# Designing a minibinder for a spider coiled-coil-helix protein

The target is coiled-coil-helix-coiled-coil-helix domain-containing protein 7 from Araneoidea.

Target sequence: MADFHQISNAERYEEAKKQFKERSERINPCVKERDLSLKCLDEFYYARRKCQPFFDNYNNCRKFWNFVTKERRKEGIKPYIPPPEEREQLKTEYLPRFKA

Starting binder: MSKKEKKKKKARKLLIEIKYELEDLLGGDLFDEEYEDEIEPISKDELEYMIQEMLEKLGKVLEYHPEIDKKDVEKDIKEYIEYIKKEFEKKNKK

Every structure and change in binding here comes from a computer model judging predicted interfaces, not from measurement.

## 1. Gly28

Binder Gly28, in a loop, only grazes target Arg62. What does mutating glycine 28 to phenylalanine do?

Result: The mutation is predicted to be neutral, so the starting binder remains the working design. The ring rests against Arg62, but binder Asp24 loses a backbone hydrogen bond to target Arg23, perhaps offsetting the gain.

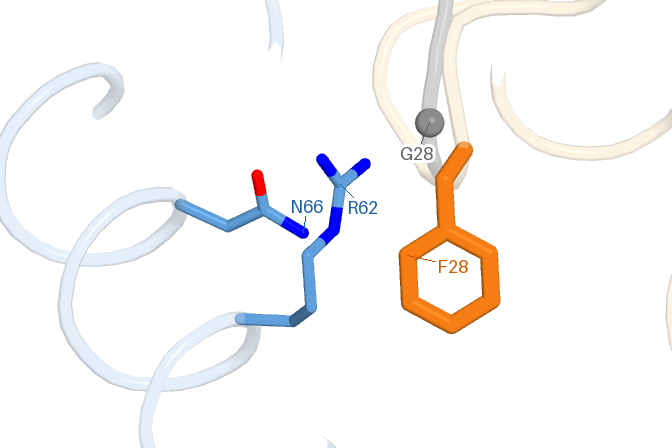
Glycine 28 to phenylalanine by target Arg62 and Asn66, with the old residue gray, the new orange and the target blue. These views use one predicted model apiece and draw its polar contacts as dashes; the text goes by what most predictions agree on, which may be fewer bonds.

## 2. Ile39

The binder's loop residue Ile39 brushes target Arg23, Ile27 and Ile81. How does isoleucine 39 to aspartate fare?

Result: It is predicted to be harmful and is dropped. No reliable binding pose emerges, possibly because a charge is poorly accommodated beside the target's isoleucines.

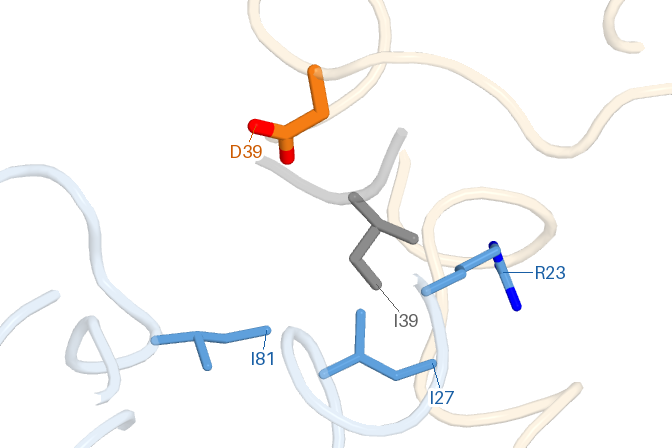
Isoleucine 39 to aspartate, superimposed near target Arg23, Ile27 and Ile81.

## 3. Glu48 and Tyr49

In binder helix 2, Glu48 contacts target Phe4, Ile7 and the His5 backbone, while Tyr49 covers target Tyr13, Ala16, Lys17 and Phe20. What follows from glutamate 48 to serine with tyrosine 49 to glutamine?

Result: The pair is computed to be unfavorable and is discarded. Ser48 makes no lasting contact, and Gln49 reaches only Tyr13 and Lys17. Lost packing probably matters, though either mutation could be responsible.

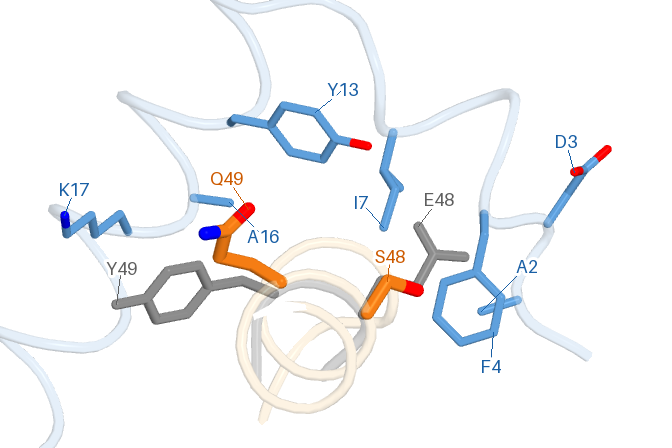
Glutamate 48 to serine and tyrosine 49 to glutamine, with target Phe4, Ile7, Tyr13, Ala16 and Lys17.

## 4. Lys13

Lys13, in binder helix 1, lies against target Leu38, Leu41 and Tyr46 and forms a salt bridge with target Asp42. Does lysine 13 to arginine matter?

Result: The swap is predicted to be harmless, but is not kept. Arginine preserves these contacts, suggesting that either long, positive side chain fits.

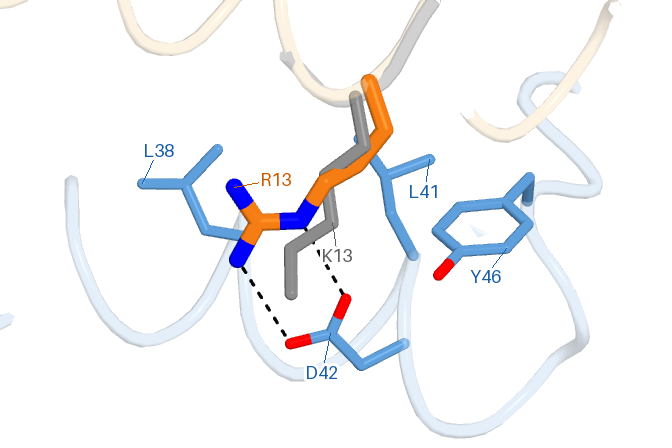
Lysine 13 to arginine among target Leu38, Leu41, Asp42 and Tyr46.

## 5. Glu53

From helix 2, binder Glu53 hydrogen-bonds to target Tyr13. What about glutamate 53 to threonine?

Result: The predicted effect is neutral, and the working design stands. The shorter threonine hardly reaches Tyr13, so that bond appears dispensable.

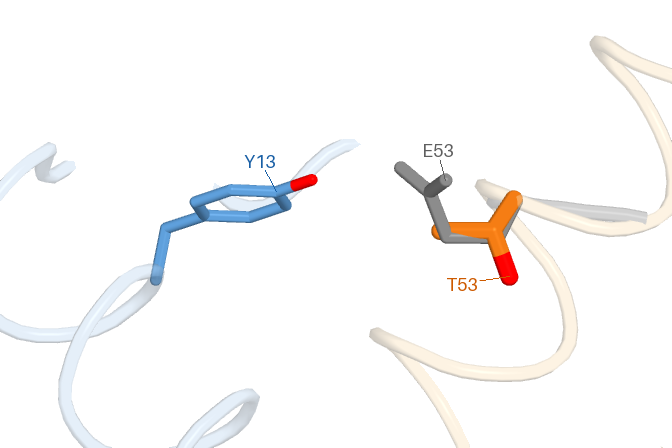
Glutamate 53 to threonine beside target Tyr13.

## 6. Lys85

Binder Lys85, in helix 3, leans on target Phe4. What happens with lysine 85 to aspartate?

Result: This variant is computed to be neutral and is set aside. Asp85 has no persistent partner, and binder Leu47 and Glu48 also leave Phe4, hinting that these contacts contribute little.

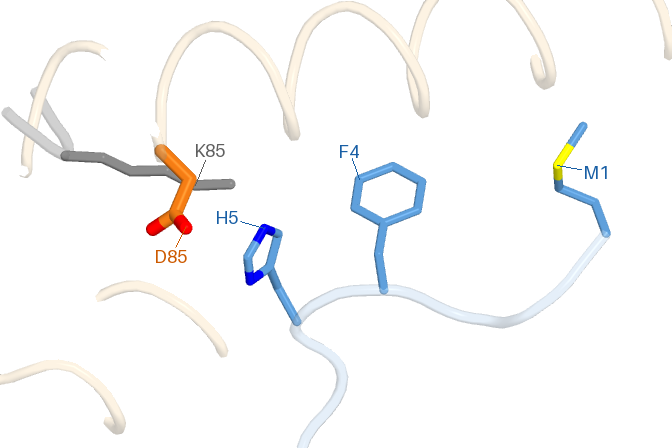
Lysine 85 to aspartate near target Met1, Phe4 and His5.

## 7. Glu38 and Glu46

Binder loop residue Glu38 touches target Pro79 and Tyr80 and hydrogen-bonds to the backbone of target Tyr80 and Ile81. Binder Glu46, in helix 2, contacts target Gln19 and Phe20, bonding to the latter's backbone. How do glutamate 38 to asparagine and glutamate 46 to lysine fare together?

Result: They are predicted to be strongly deleterious and are rejected. The model finds no dependable pose. Removing negative charge and adding positive charge near an arginine-rich surface may be the cause, but the mutations cannot be separated.

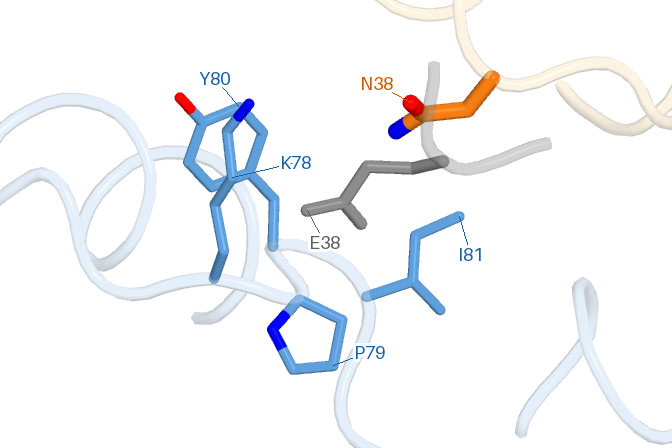
Glutamate 38 to asparagine, superimposed near target Lys78, Pro79, Tyr80 and Ile81.

## 8. Lys9

In helix 1, binder Lys9 rests on target Tyr46 and hydrogen-bonds to the backbone of target Tyr45. What does lysine 9 to leucine change?

Result: It is predicted to be harmless and goes no further. Leucine gives up the bond but still meets Tyr46, so nonpolar contact may suffice.

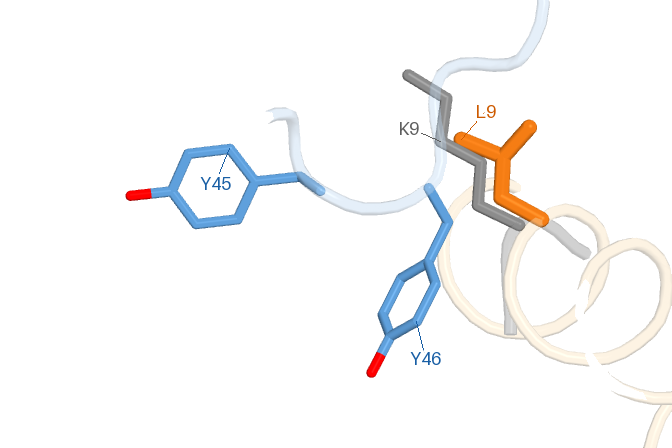
Lysine 9 to leucine beside target Tyr45 and Tyr46.

## 9. Leu25

Binder Leu25, in helix 1, makes only glancing contact with target Arg23. What comes of leucine 25 to alanine?

Result: The mutation is predicted to be beneficial and enters the working design. The Ala25 backbone hydrogen-bonds to Arg23, and binder Arg12 gains packing against target Arg48. Removing leucine may let the main chain settle differently.

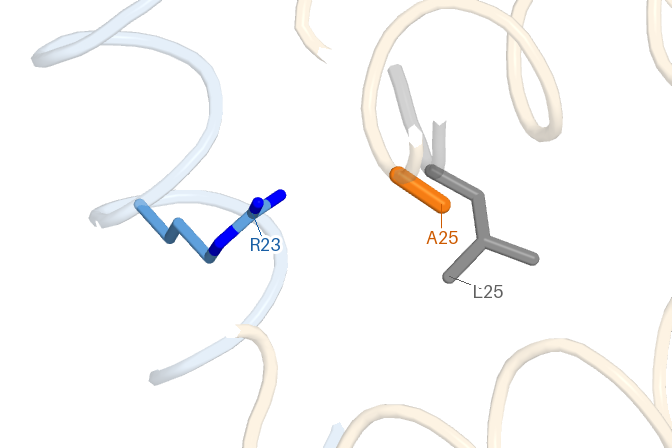
Leucine 25 to alanine next to target Arg23.

## 10. Glu46 and Ile51

In binder helix 2, Glu46 now lies against target Gln19, Phe20 and Arg23, and Ile51 against target Phe4. What do glutamate 46 to alanine and isoleucine 51 to phenylalanine do?

Result: Together they are computed to be favorable, and both are carried forward. Ala46 retains Gln19 and Phe20, while Phe51 meets Phe4. Binder Arg12 also leaves the like-charged target Arg48. Helix-friendly alanine, aromatic packing or reduced repulsion could each contribute.

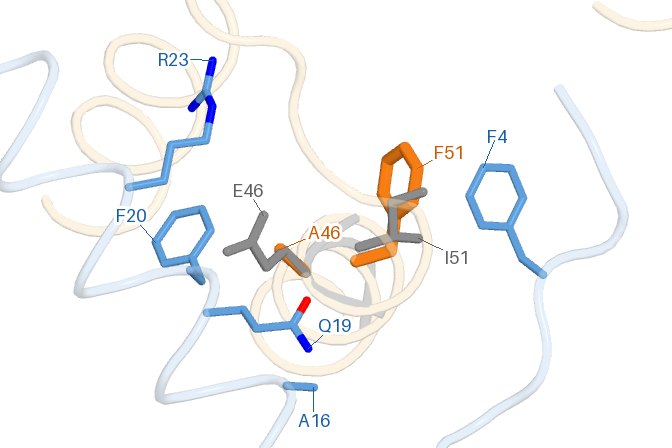
Glutamate 46 to alanine and isoleucine 51 to phenylalanine, with target Phe4, Gln19, Phe20 and Arg23.

## 11. Asp45

Binder Asp45, in helix 2, forms a salt bridge with target Arg12 and touches target Ala16. How does aspartate 45 to glutamate compare?

Result: The prediction is neutral, so aspartate stays. Glutamate keeps the Ala16 contact without the salt bridge, which therefore seems optional.

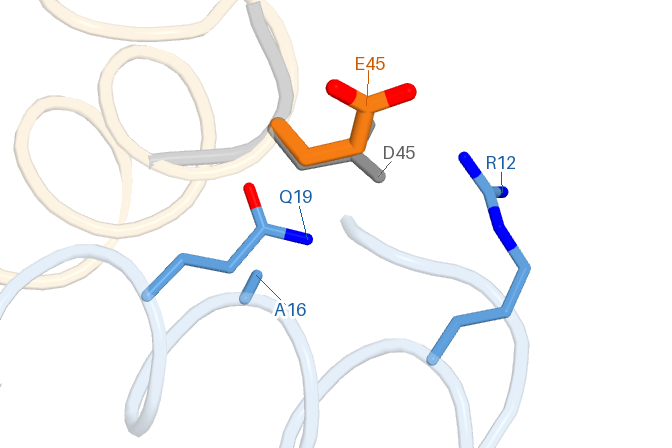
Aspartate 45 to glutamate near target Arg12, Ala16 and Gln19.

## 12. Asp29

The binder's loop residue Asp29 skims target Arg62 and Asn66. What is the effect of aspartate 29 to glycine?

Result: It is predicted to be harmless, leaving the working design unchanged. Glycine still grazes Arg62, and the aspartate was probably contributing little in this pose.

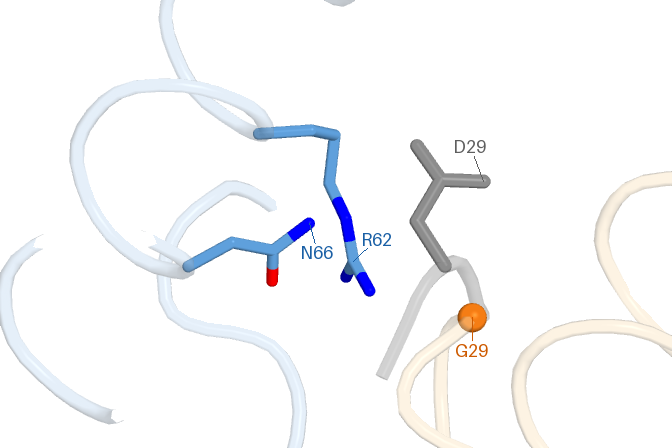
Aspartate 29 to glycine near target Arg62 and Asn66.

## 13. Ala46

Near the start of helix 2, binder Ala46 sits against target Gln19 and Phe20. What happens with alanine 46 to proline?

Result: Proline is computed to be neutral and is not adopted. It keeps both contacts, although binder Ser43 loses its hydrogen bond to Gln19. A helix's first turn often tolerates proline, which may apply here.

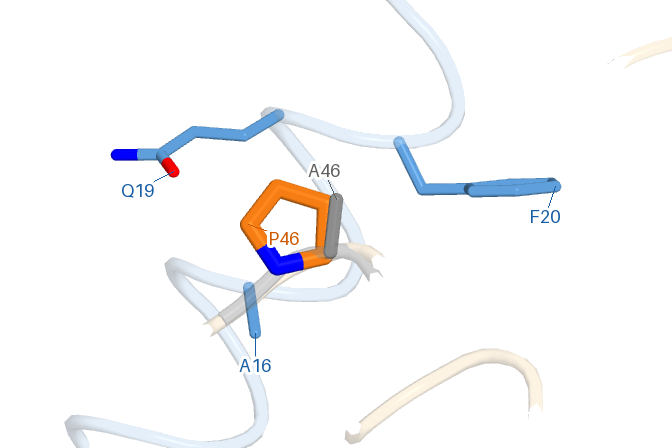
Alanine 46 to proline by target Ala16, Gln19 and Phe20.

## 14. Tyr20

Tyr20, in binder helix 1, nestles among target Arg34, Leu38 and Tyr58 and hydrogen-bonds to target Ser37. Does tyrosine 20 to phenylalanine make a difference?

Result: Removing the hydroxyl is predicted to be harmless, though tyrosine is retained. The bond disappears while the packing survives, suggesting that the ring does most of the work.

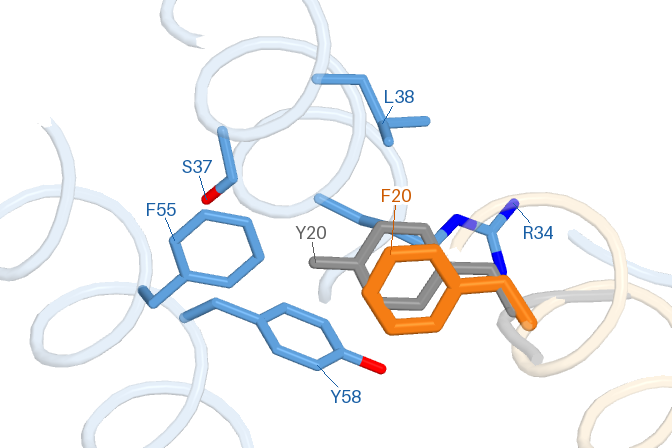
Tyrosine 20 to phenylalanine among target Arg34, Ser37, Leu38, Phe55 and Tyr58.

## 15. Met1 and Leu47

The binder's terminal Met1 touches target Tyr45, and its helix 2 residue Leu47 touches target Phe4. What about methionine 1 to aspartate with leucine 47 to isoleucine?

Result: The combination is predicted to be neutral and is left behind. Neither new residue holds onto the target, so both original contacts look peripheral.

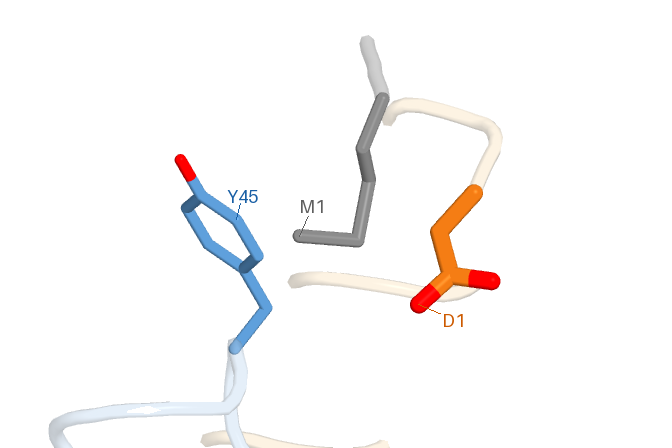
Methionine 1 to aspartate near target Tyr45.

## 16. Ile42

Binder Ile42, in the loop before helix 2, fits against target Phe20 and Arg23. How does isoleucine 42 to tyrosine fare?

Result: This variant is predicted to be deleterious, and isoleucine stays. Tyrosine keeps both partners and adds a hydrogen bond to Arg23, so the contacts do not explain the loss. Its bulk might strain the loop.

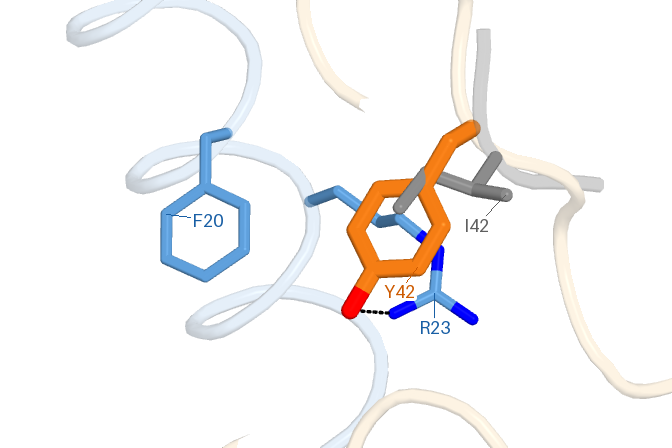
Isoleucine 42 to tyrosine against target Phe20 and Arg23.

## 17. Ala46 and Phe51

In binder helix 2, Ala46 contacts target Gln19 and Phe20, and Phe51 contacts target Phe4. What if alanine 46 to proline accompanies phenylalanine 51 to tyrosine?

Result: The pair is computed to be neutral and is not kept. Both positions retain their partners. Since proline alone is also neutral, the added hydroxyl appears tolerated.

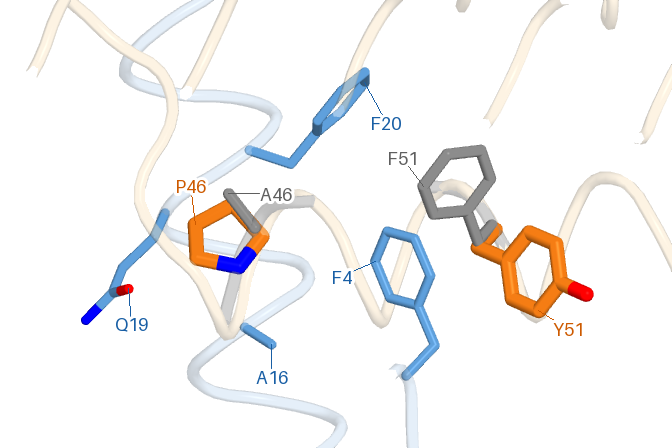
Alanine 46 to proline and phenylalanine 51 to tyrosine, with target Phe4, Ala16, Gln19 and Phe20.

## 18. Phe31

The binder's loop residue Phe31 has no consistent contact with the target. What does phenylalanine 31 to valine do?

Result: Valine is predicted to be helpful and joins the working design. It merely brushes target Arg73, but binder Asp29 gains a salt bridge to target Arg62 and a backbone hydrogen bond to target Asn66. Binder Glu23 also bonds to target Tyr58. The benefit is probably indirect, through a repositioned loop.

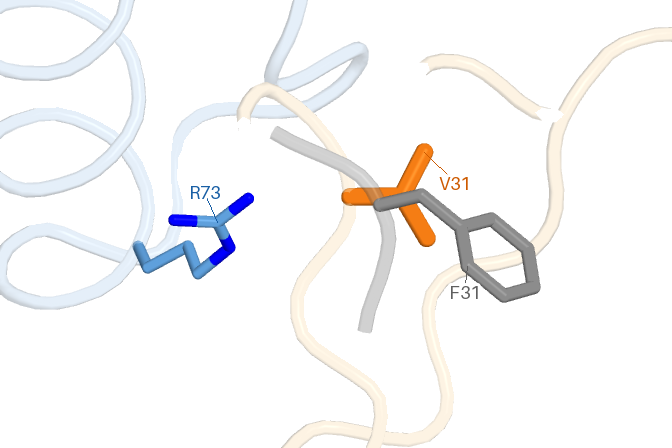
Phenylalanine 31 to valine, superimposed near target Arg73.

## 19. Ala25 and Gln52

Binder Ala25, in helix 1, bonds through its backbone to target Arg23, while binder Gln52, in helix 2, rests on target His5. What follows from alanine 25 to tryptophan with glutamine 52 to asparagine?

Result: The pair is predicted to be severely harmful and is discarded. Trp25 keeps the backbone bond, Asn52 loses steady contact, and binder Asp37 leaves target Tyr80. Crowding by tryptophan would fit the earlier gain from alanine, but asparagine could also be responsible.

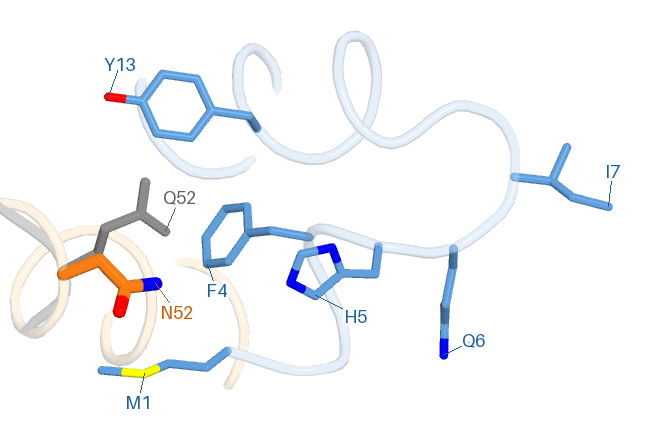
Glutamine 52 to asparagine near target Phe4, His5, Gln6, Ile7 and Tyr13.

## What this target wants

The best design, from variant 18, carries leucine 25 to alanine, phenylalanine 31 to valine, glutamate 46 to alanine and isoleucine 51 to phenylalanine. It is predicted to bind far better than the start, with a confidently modelled interface.

Final binder: MSKKEKKKKKARKLLIEIKYELEDALGGDLVDEEYEDEIEPISKDALEYMFQEMLEKLGKVLEYHPEIDKKDVEKDIKEYIEYIKKEFEKKNKK

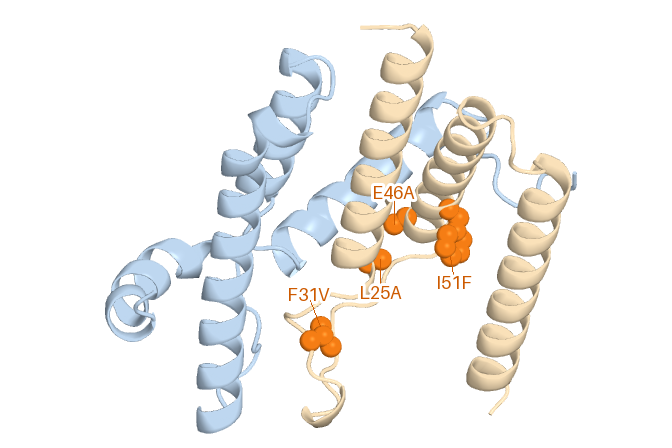
The final complex, with the target pale blue, the binder pale orange and mutated side chains as orange spheres.

On binder helix 1, the predictions favor a long, positive side chain at 13 facing target Asp42, an aromatic ring at 20 beside target Leu38 and Tyr58, and alanine at 25. Binder Asp24, never mutated, pairs with target Arg34.

In the binder's loop, they favor valine over phenylalanine at 31 and keeping isoleucine at 39 and 42. Binder Leu30 packs around target Trp65, while binder Asp29, Asp37 and Glu40 pair with target Arg62, Arg73 and Arg26, respectively. On helix 2, the favored binder has compact alanine or proline at 46 and retains Tyr49, both against target Phe20. An aromatic at 51 is supported only alongside the mutation at 46.

In the binder, the predictions argue against aspartate at 39, tyrosine at 42, and the pairs Ser48 with Gln49, Asn38 with Lys46, and Trp25 with Asn52. Overall, they favor preserving the packing around target Phe20 and Leu38 over adding individual hydrogen bonds.